# A nanobody against a PRC-barrel protein, one swap at a time

A lone tryptophan sits on a helix of this target, a PRC-barrel domain-containing protein, in a site that also takes in several strands and loops. A nanobody (VHH) was varied against that site. Every structure here was modeled, and every binding outcome is a prediction from those models rather than a measurement.

Target sequence: MVSMLAEITELYDTKVYSDKGILIGAVKDIILDTDEQSIYGLYIENTNQDLVEGGSAISIPFRWIKAVGEIILLKKFPQKVKVPQTKDEI

Starting nanobody: DVQLVESGGGLVQAGGSLRLSCAASGFTFSNNSMYWGRQAPGKGREWVSDIFFLGTRKYYASSVKGRFTISRDNAKNTLYLQMNNLKPEDTALYYCVKRINVILFVMYVWGQGTQVTVSS

Predicted structure:
């Protein structure tokens, strides 16, 4: 369980680490859930290419966060994230 | 359905100014960070600027920093790009862009674009 009584502005540029302690990237933006008027998750650009194909931007659901402090630690993250590249995605 | 409709492009002499607008609908505009992108003839798409949903943080590509200003009016669901001191290399189709977040990846919706042509 994550205690999240924090100011949104303090999350920007915070480094995010996988459950194995590997740097994923830094928080670029906070994703809001428009239906719940709550935080859905974190948006990260320029990600670690060892974890995310091509260093692509990703979104991480808030429920994946284990801890928030000087850094953000996730309780899970895939070994490798592949970015969809097909025309059929639209 | 997300709709993004750009306007305000045109032909302008180098050193001139233009103000682009993007009318947004089909989503809660005030909850979404927004982007301007552009595509010059024969080149790939390039990010130009972005603005956080509250308008408090703004980012610019180095090629436009100090000359372009992004802004938003959440009451009118409208995104703006003020372009000053335009250069021929700014000639491009300019797009309003919305991010769609999916678990572990993102997608982008691009508008139809508005043409900006800067003559020397």
């Amino acid at each position: 369980m994550v205690s999240m009584l924090a100011e949104i502005t303090e999350l920007y540029d915070t480094k995010v680490y996988s459950d194995k302690g590997i740097l994923i990237g830094a928080v670029k933006d906070i994703i809001l859930d428009t239906d719940e008027q709550s935080i859905y998750g974190l948006y990260i650009e320029n990600t670690n290419q060892d974890l995310v194909e091509g260093g692509s931007a990703i979104s991480i659901p808030f429920r994946w966060i284990k801890a928030v402090g000087e850094i953000i630690l996730l309780k899970k993250f895939p070994q490798k994230v592949k970015v969809p590249q097909t025309k059929d995605e639209i | 359905d997300v709709q993004l409709v750009e306007s305000g492009g045109g032909l302008v002499q180098a050193g001139g100014s233009l103000r682009l607008s993007c009318a947004a609908s089909g989503f809660t505009f005030s909850n979404n960070s927004m982007y301007w992108g552009r595509q010059a003839p024969g080149k790939g798409r390039e990010w130009v600027s972005d603005i956080f949903f509250l308008g408090t943080r703004k980012y610019y590509a180095s090629s436009v920093k100090g000359r372009f200003t992004i802004s938003r009016d959440n009451a009118k669901n409208t995104l703006y790009l003020q372009m000053n001191n335009l250069k021929p290399e700014d000639t491009a189709l300019y797009y309003c862009v919305k991010r769609i977040n999916v678990i572990l990846f993102v997608m982008y919706v691009w508008g139809q674009g508005t043409q900006v042509t800067v003559s020397s």

Residues are numbered straight along each chain, without an antibody scheme. Each variant was made from the best sequence so far, the working design, and compared with it.

## CDR3 and the target's strands

The first swap, R99H, fell in CDR3, the nanobody's third binding loop, where Arg99 formed a salt bridge with target Asp29 and leaned on target Tyr43. In the prediction, it seemed to hurt binding. The histidine variant had no reliable modeled pose, but a shorter, mostly neutral side chain would probably give up the salt bridge. Arginine stayed.

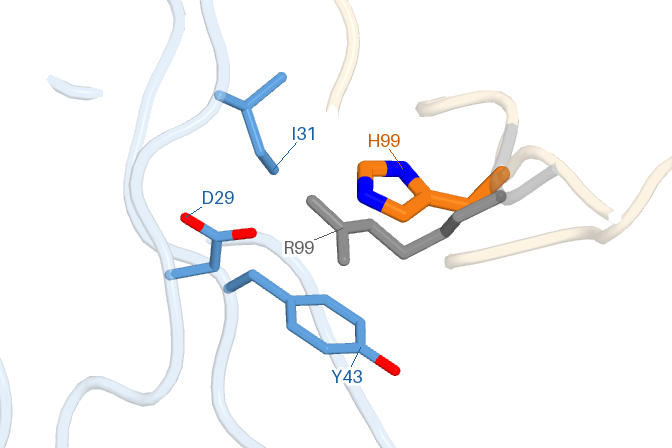
R99H beside target Asp29, Ile31 and Tyr43, with the old side chain in gray, the new one in orange and target residues in blue. Dashes in these pictures mark polar contacts in a single prediction; the text follows the consensus of the predictions, so the two can differ.

V102Y changed a CDR3 valine whose backbone made a hydrogen bond to target Ser59. After the swap, predicted affinity was higher, and Tyr102 joined the working design. The tyrosine kept the same backbone bond and added no steady contact, so the contacts left the gain unexplained.

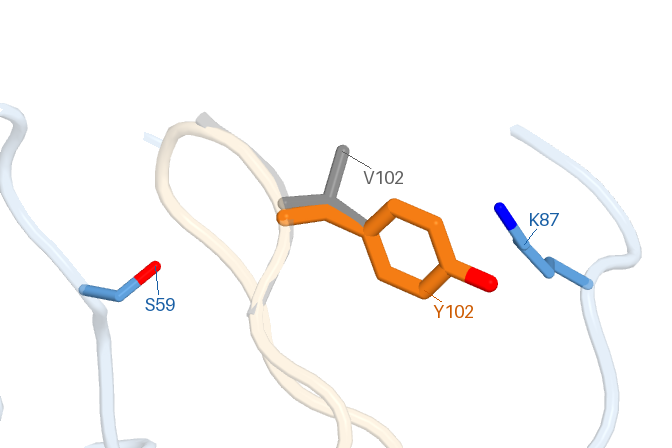
V102Y with target Ser59 and Lys87.

R99Y put an aromatic ring where the binder's arginine met target Asp29 and Tyr43. The result was predicted to be a much looser binder than the working design. It could not be placed with confidence. Tyrosine can donate a hydrogen bond, but that was probably a poor substitute for a charge pair.

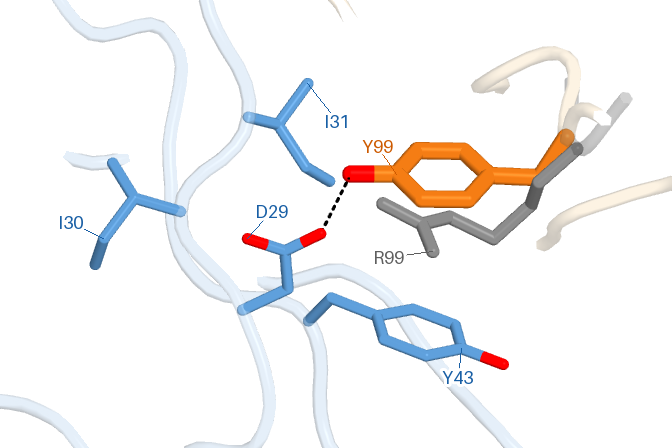
R99Y among target Asp29, Ile30, Ile31 and Tyr43.

R99K offered those same target residues, Asp29 and Tyr43, a different positive side chain. The calculation suggested that this hurt binding badly, and no dependable pose emerged. Charge alone was apparently insufficient: lysine lacks the reach of arginine and its flat guanidinium group, which can engage both oxygens of a carboxylate.

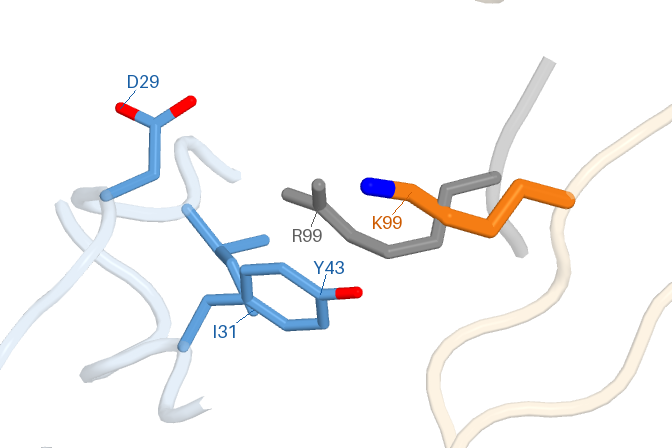
R99K near target Asp29, Ile31 and Tyr43.

L104V shortened a CDR3 leucine that nestled against target Trp64, Phe77 and Pro78 and bonded backbone to backbone with target Ser59. With valine there, computed affinity was lower. Its contacts were uncertain, though the smaller, beta-branched side chain may have fitted that hydrophobic pocket less well.

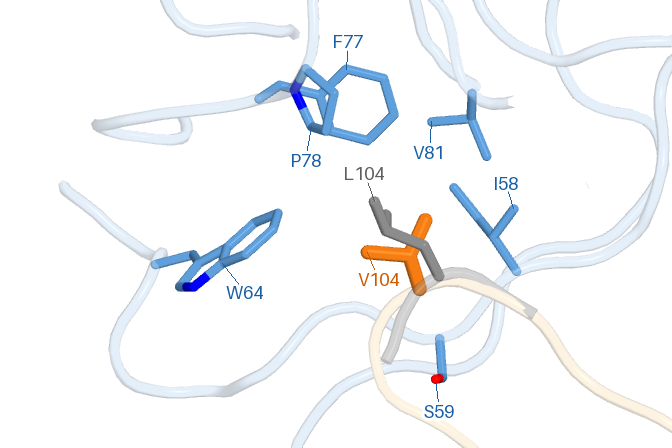
L104V with target Ser59, Trp64, Phe77, Pro78 and Val81.

R99L placed a nonpolar side chain at the binder position facing target Asp29 and Tyr43. This variant was expected to bind far more loosely than the working design, and its pose was unresolved. Leucine might rest against a tyrosine ring, but it presumably left the aspartate without its charged partner.

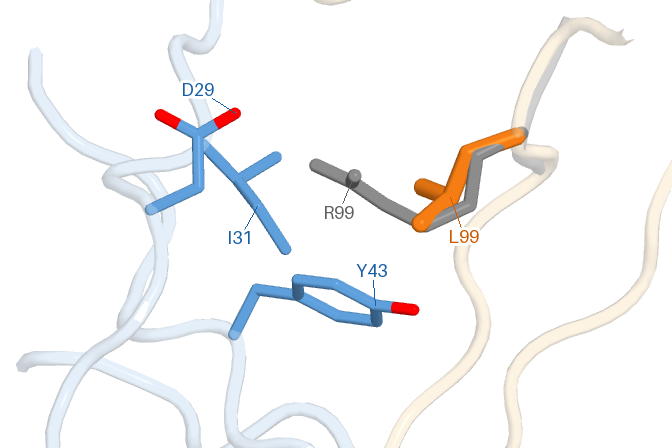
R99L beside target Asp29, Ile31 and Tyr43.

## CDR2 at Tyr12, CDR3 at Lys87

In CDR2, F52N replaced a phenylalanine that lay against target Tyr12, Lys28 and Asp29. In the model, the swap seemed to help binding greatly, and it was carried forward with Tyr102. Asn52 gave up touching Lys28 and Asp29, stayed against Tyr12 and added a hydrogen bond to it. A small polar amide probably suited this charged neighborhood better than a bulky ring.

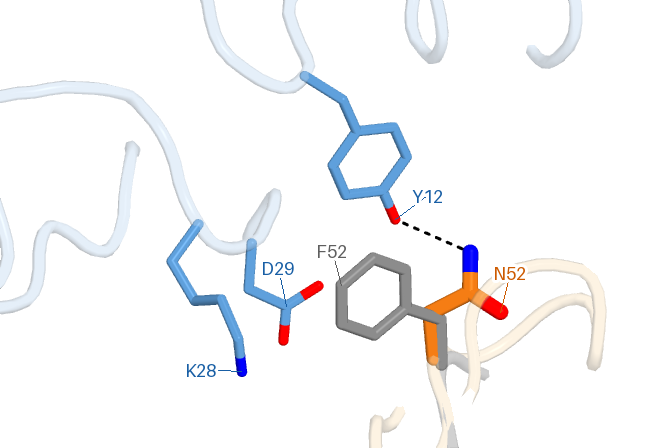
F52N with target Tyr12, Lys28 and Asp29.

M107D altered a CDR3 methionine that had no consistent contact with the target. Predicted affinity rose, and Asp107 entered the working design. It formed a salt bridge with Lys87 in the target's C-terminal tail, a likely source of the gain. Binder Tyr102 also settled against target Lys87 and Asp88, losing its bond to target Ser59 as binder Asn101 gained one. Framework Trp47 parted from target Ile90.

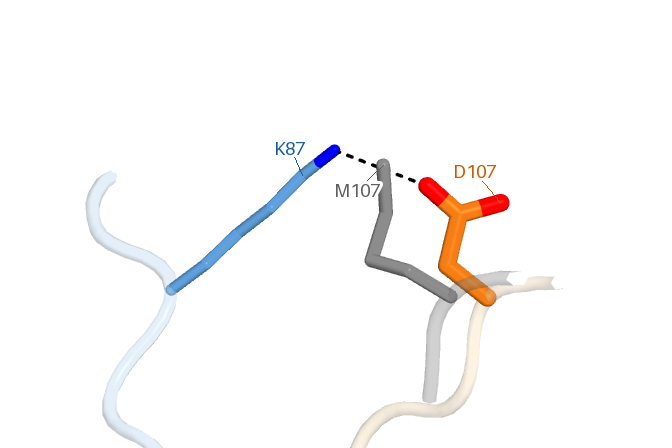
M107D and target Lys87.

## The surfaces around Tyr12 and Trp64

R57V replaced a CDR2 arginine that rested on target Tyr12 and formed a salt bridge with target Asp13. The resulting nanobody was modeled as a far weaker binder than the working design. Val57 still touched Tyr12, which pointed to the missing salt bridge as the likely cost. Elsewhere, the target's tail traded contacts with binder Tyr102 for contacts with the nanobody framework.

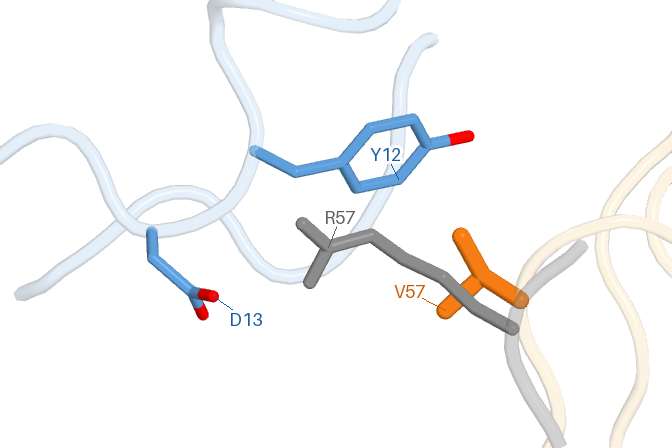
R57V next to target Tyr12 and Asp13.

L104W enlarged the binder leucine that now sat among target Trp64, Phe77, Pro78 and Val81. The prediction indicated a heavy cost to binding. Tryptophan touched the same residues and kept the backbone bond to target Ser59, so the local contacts did not explain the drop. Its bulk may have strained the loop, where binder Asn101 lost its bond to Ser59 and binder Tyr102 left target Lys87.

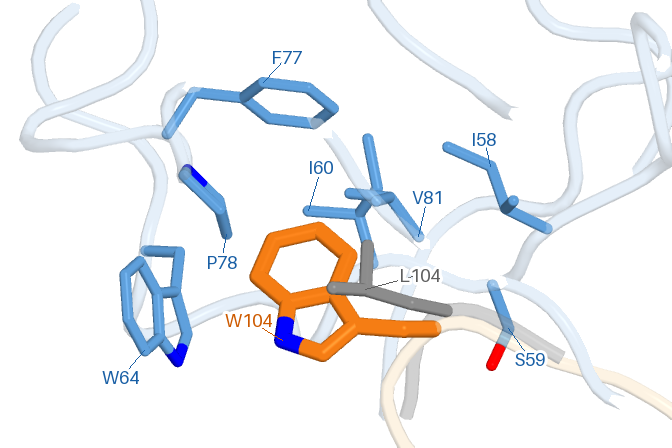
L104W among target Ser59, Trp64, Phe77, Pro78 and Val81.

N52Y exchanged the CDR2 asparagine, hydrogen-bonded to target Tyr12, for a ring bearing a hydroxyl. Afterward, computed affinity was much lower. Binder Tyr52 touched target Tyr12 and Lys28 and bonded to the Lys28 backbone, but the bond to Tyr12 was gone and binder Phe53 slipped off target Leu5. Together with the earlier phenylalanine, this suggested that a large ring fitted awkwardly here.

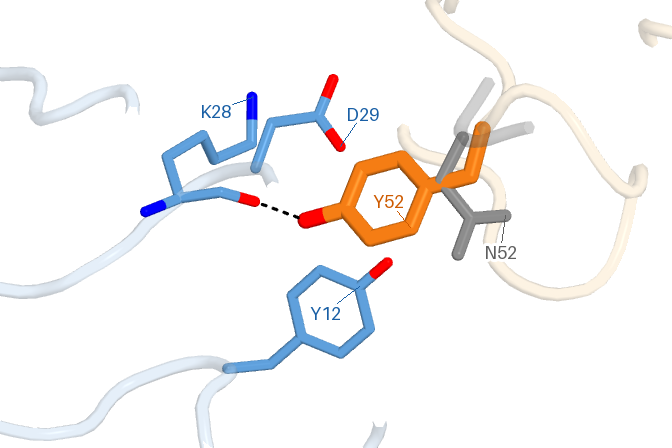
N52Y beside target Tyr12, Lys28 and Asp29.

## The aspartates and the hydrophobic pocket

R99V put a small branched residue in place of the CDR3 arginine that engaged target Asp29 and Tyr43. The variant was predicted to hold the target far less tightly than the working design. No trustworthy pose was found, and valine probably lacked both the length and the charge for this spot.

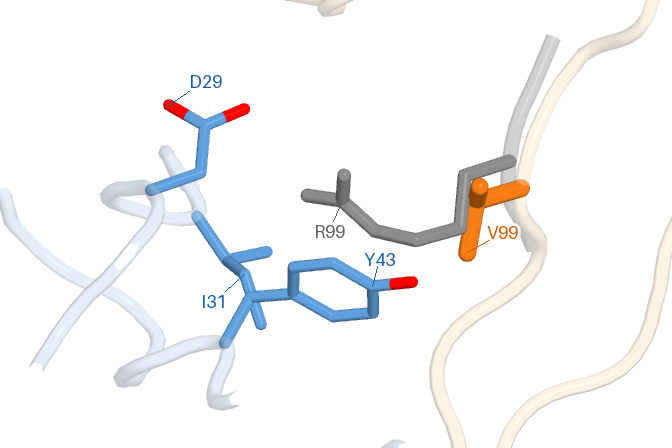
R99V with target Asp29, Ile31 and Tyr43.

R57I tried isoleucine where the CDR2 arginine spanned target Tyr12 and Asp13. This appeared to damage predicted binding severely. Like valine, it kept the Tyr12 contact and lost the salt bridge, and the target's tail again shifted toward the framework. A little more hydrocarbon evidently could not replace the pairing with Asp13.

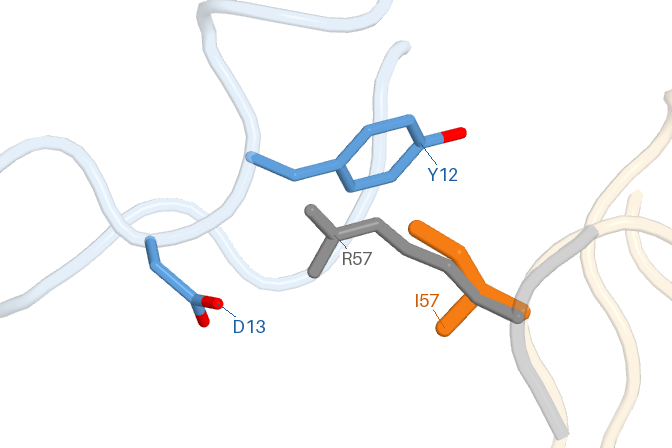
R57I near target Tyr12 and Asp13.

L104N swapped the binder leucine amid target Trp64, Phe77, Pro78 and Val81 for a polar residue of similar size. Expected affinity fell sharply, and the model gave no firm placement. Burying an amide among nonpolar groups would likely cost hydrogen bonds to water with little in return.

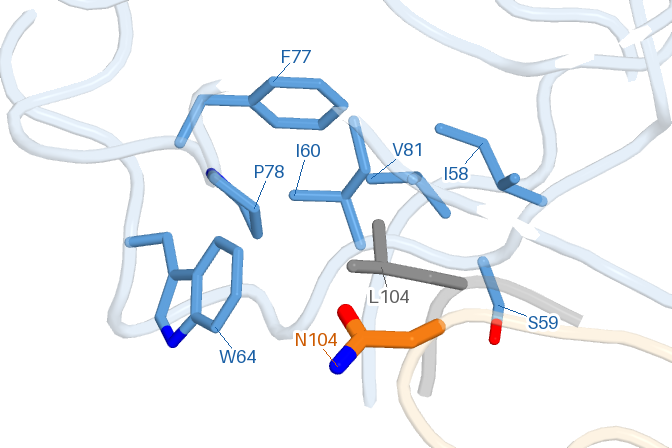
L104N with target Ser59, Trp64, Phe77, Pro78 and Val81.

R99F set a plain aromatic ring where binder Arg99 met target Asp29 and Tyr43. The outcome was a much looser predicted binder than the working design, with an uncertain pose. Any stacking that phenylalanine could offer Tyr43 was presumably worth less than the salt bridge.

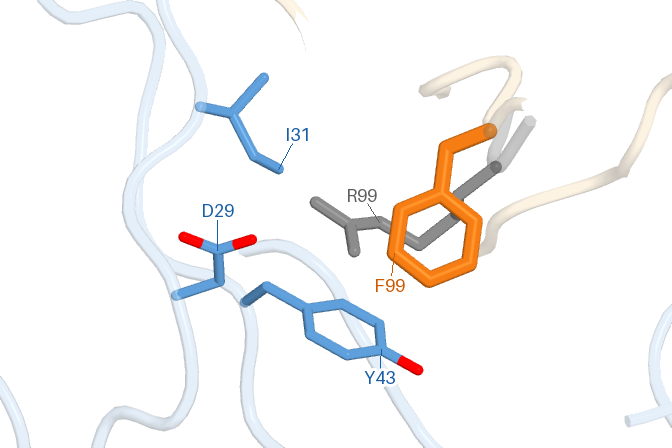
R99F beside target Asp29, Ile31 and Tyr43.

## CDR3 and the target's tail

I103P changed a CDR3 isoleucine that touched target Pro61, Trp64, Asp88 and Ile90 and shared a backbone hydrogen bond with Asp88. In the calculation, it seemed to weaken binding. Proline retained only the Pro61 contact, and binder Tyr102 came away from target Lys87 and Asp88. With its rigid ring and no backbone NH, proline probably disrupted the pairing with the tail.

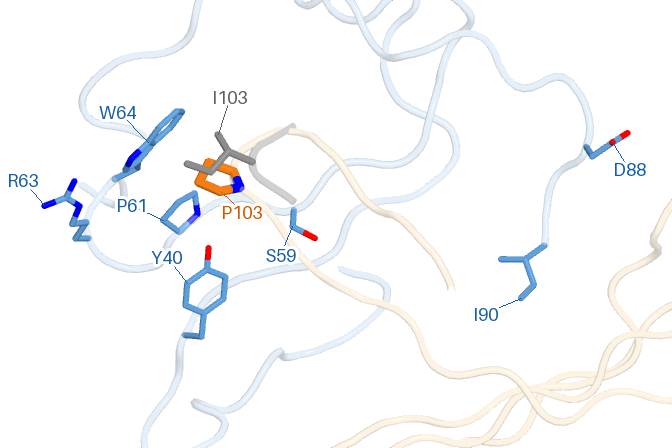
I103P among target Pro61, Trp64, Asp88 and Ile90.

N101L replaced a CDR3 asparagine that lay against target Ile31 and Ser59, hydrogen-bonded to Ser59, and paired its backbone with that of target Ile90. After this swap, predicted affinity was far lower. The new contacts could not be read reliably, but leucine's side chain cannot make hydrogen bonds, which may have unsettled the loop.

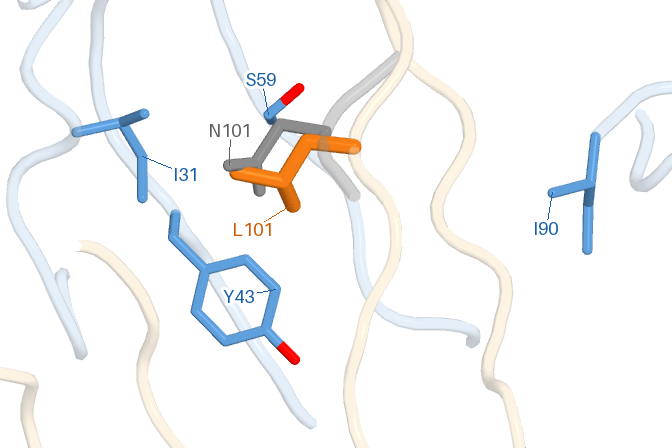
N101L with target Ile31, Tyr43, Ser59 and Ile90.

Y108R changed a CDR3 tyrosine that by then only grazed target Tyr43. The variant was modeled as a looser binder than the working design. Arg108 hydrogen-bonded to Tyr43 and reached target Ile90, while the framework gained contacts with the tail. However, binder Tyr102 lost target Lys87, Asp88 and Glu89, which may have outweighed those additions.

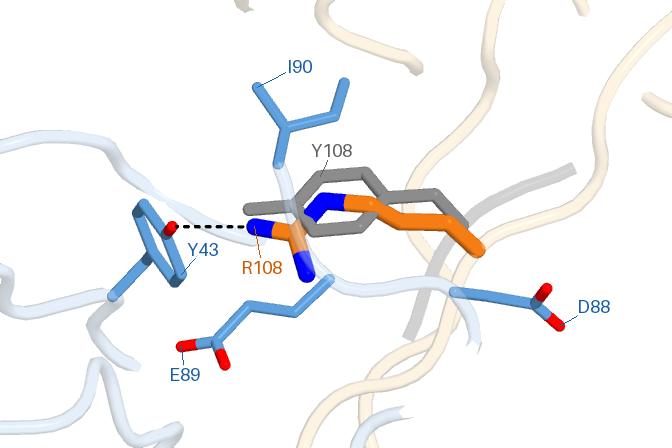
Y108R near target Tyr43, Asp88, Glu89 and Ile90.

## The whole interface

The best design of the series carried V102Y, F52N and M107D. It was predicted to bind far better than the starting nanobody, and its interface was modeled with confidence.

Final nanobody: DVQLVESGGGLVQAGGSLRLSCAASGFTFSNNSMYWGRQAPGKGREWVSDINFLGTRKYYASSVKGRFTISRDNAKNTLYLQMNNLKPEDTALYYCVKRINYILFVDYVWGQGTQVTVSS

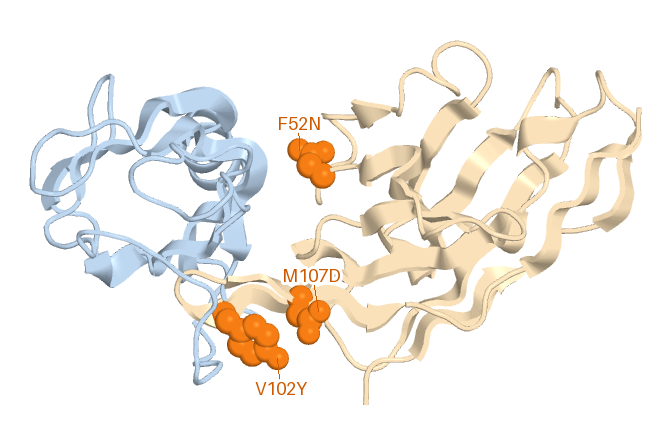
The final complex, with the target in pale blue, the nanobody in pale orange and the side chains that differ from the start as orange spheres.

The predictions favored a binder that answered this target's charges. That meant arginine at position 99 for target Asp29, where even lysine fell far short, arginine at 57 for target Asp13, and aspartate at 107 for target Lys87. Binder Asp50 also paired with target Lys28, although no variant tested it.

Between those charges, the models preferred small polar side chains, with binder Asn52 bonding to target Tyr12 and binder Asn101 to target Ser59. The pocket around target Trp64 favored a medium-sized hydrophobic residue, leucine, at binder position 104. Along the target's tail, the preferred binder residues were an aromatic Tyr102 and a hydrophobic Ile103 with its backbone free to make hydrogen bonds.

The same predictions argued against replacing either arginine, putting a large ring at 52 or leucine at 101, and making 104 smaller, bulkier or polar. They also disfavored proline at 103 and arginine at 108, both of which came with Tyr102 losing contact with the tail.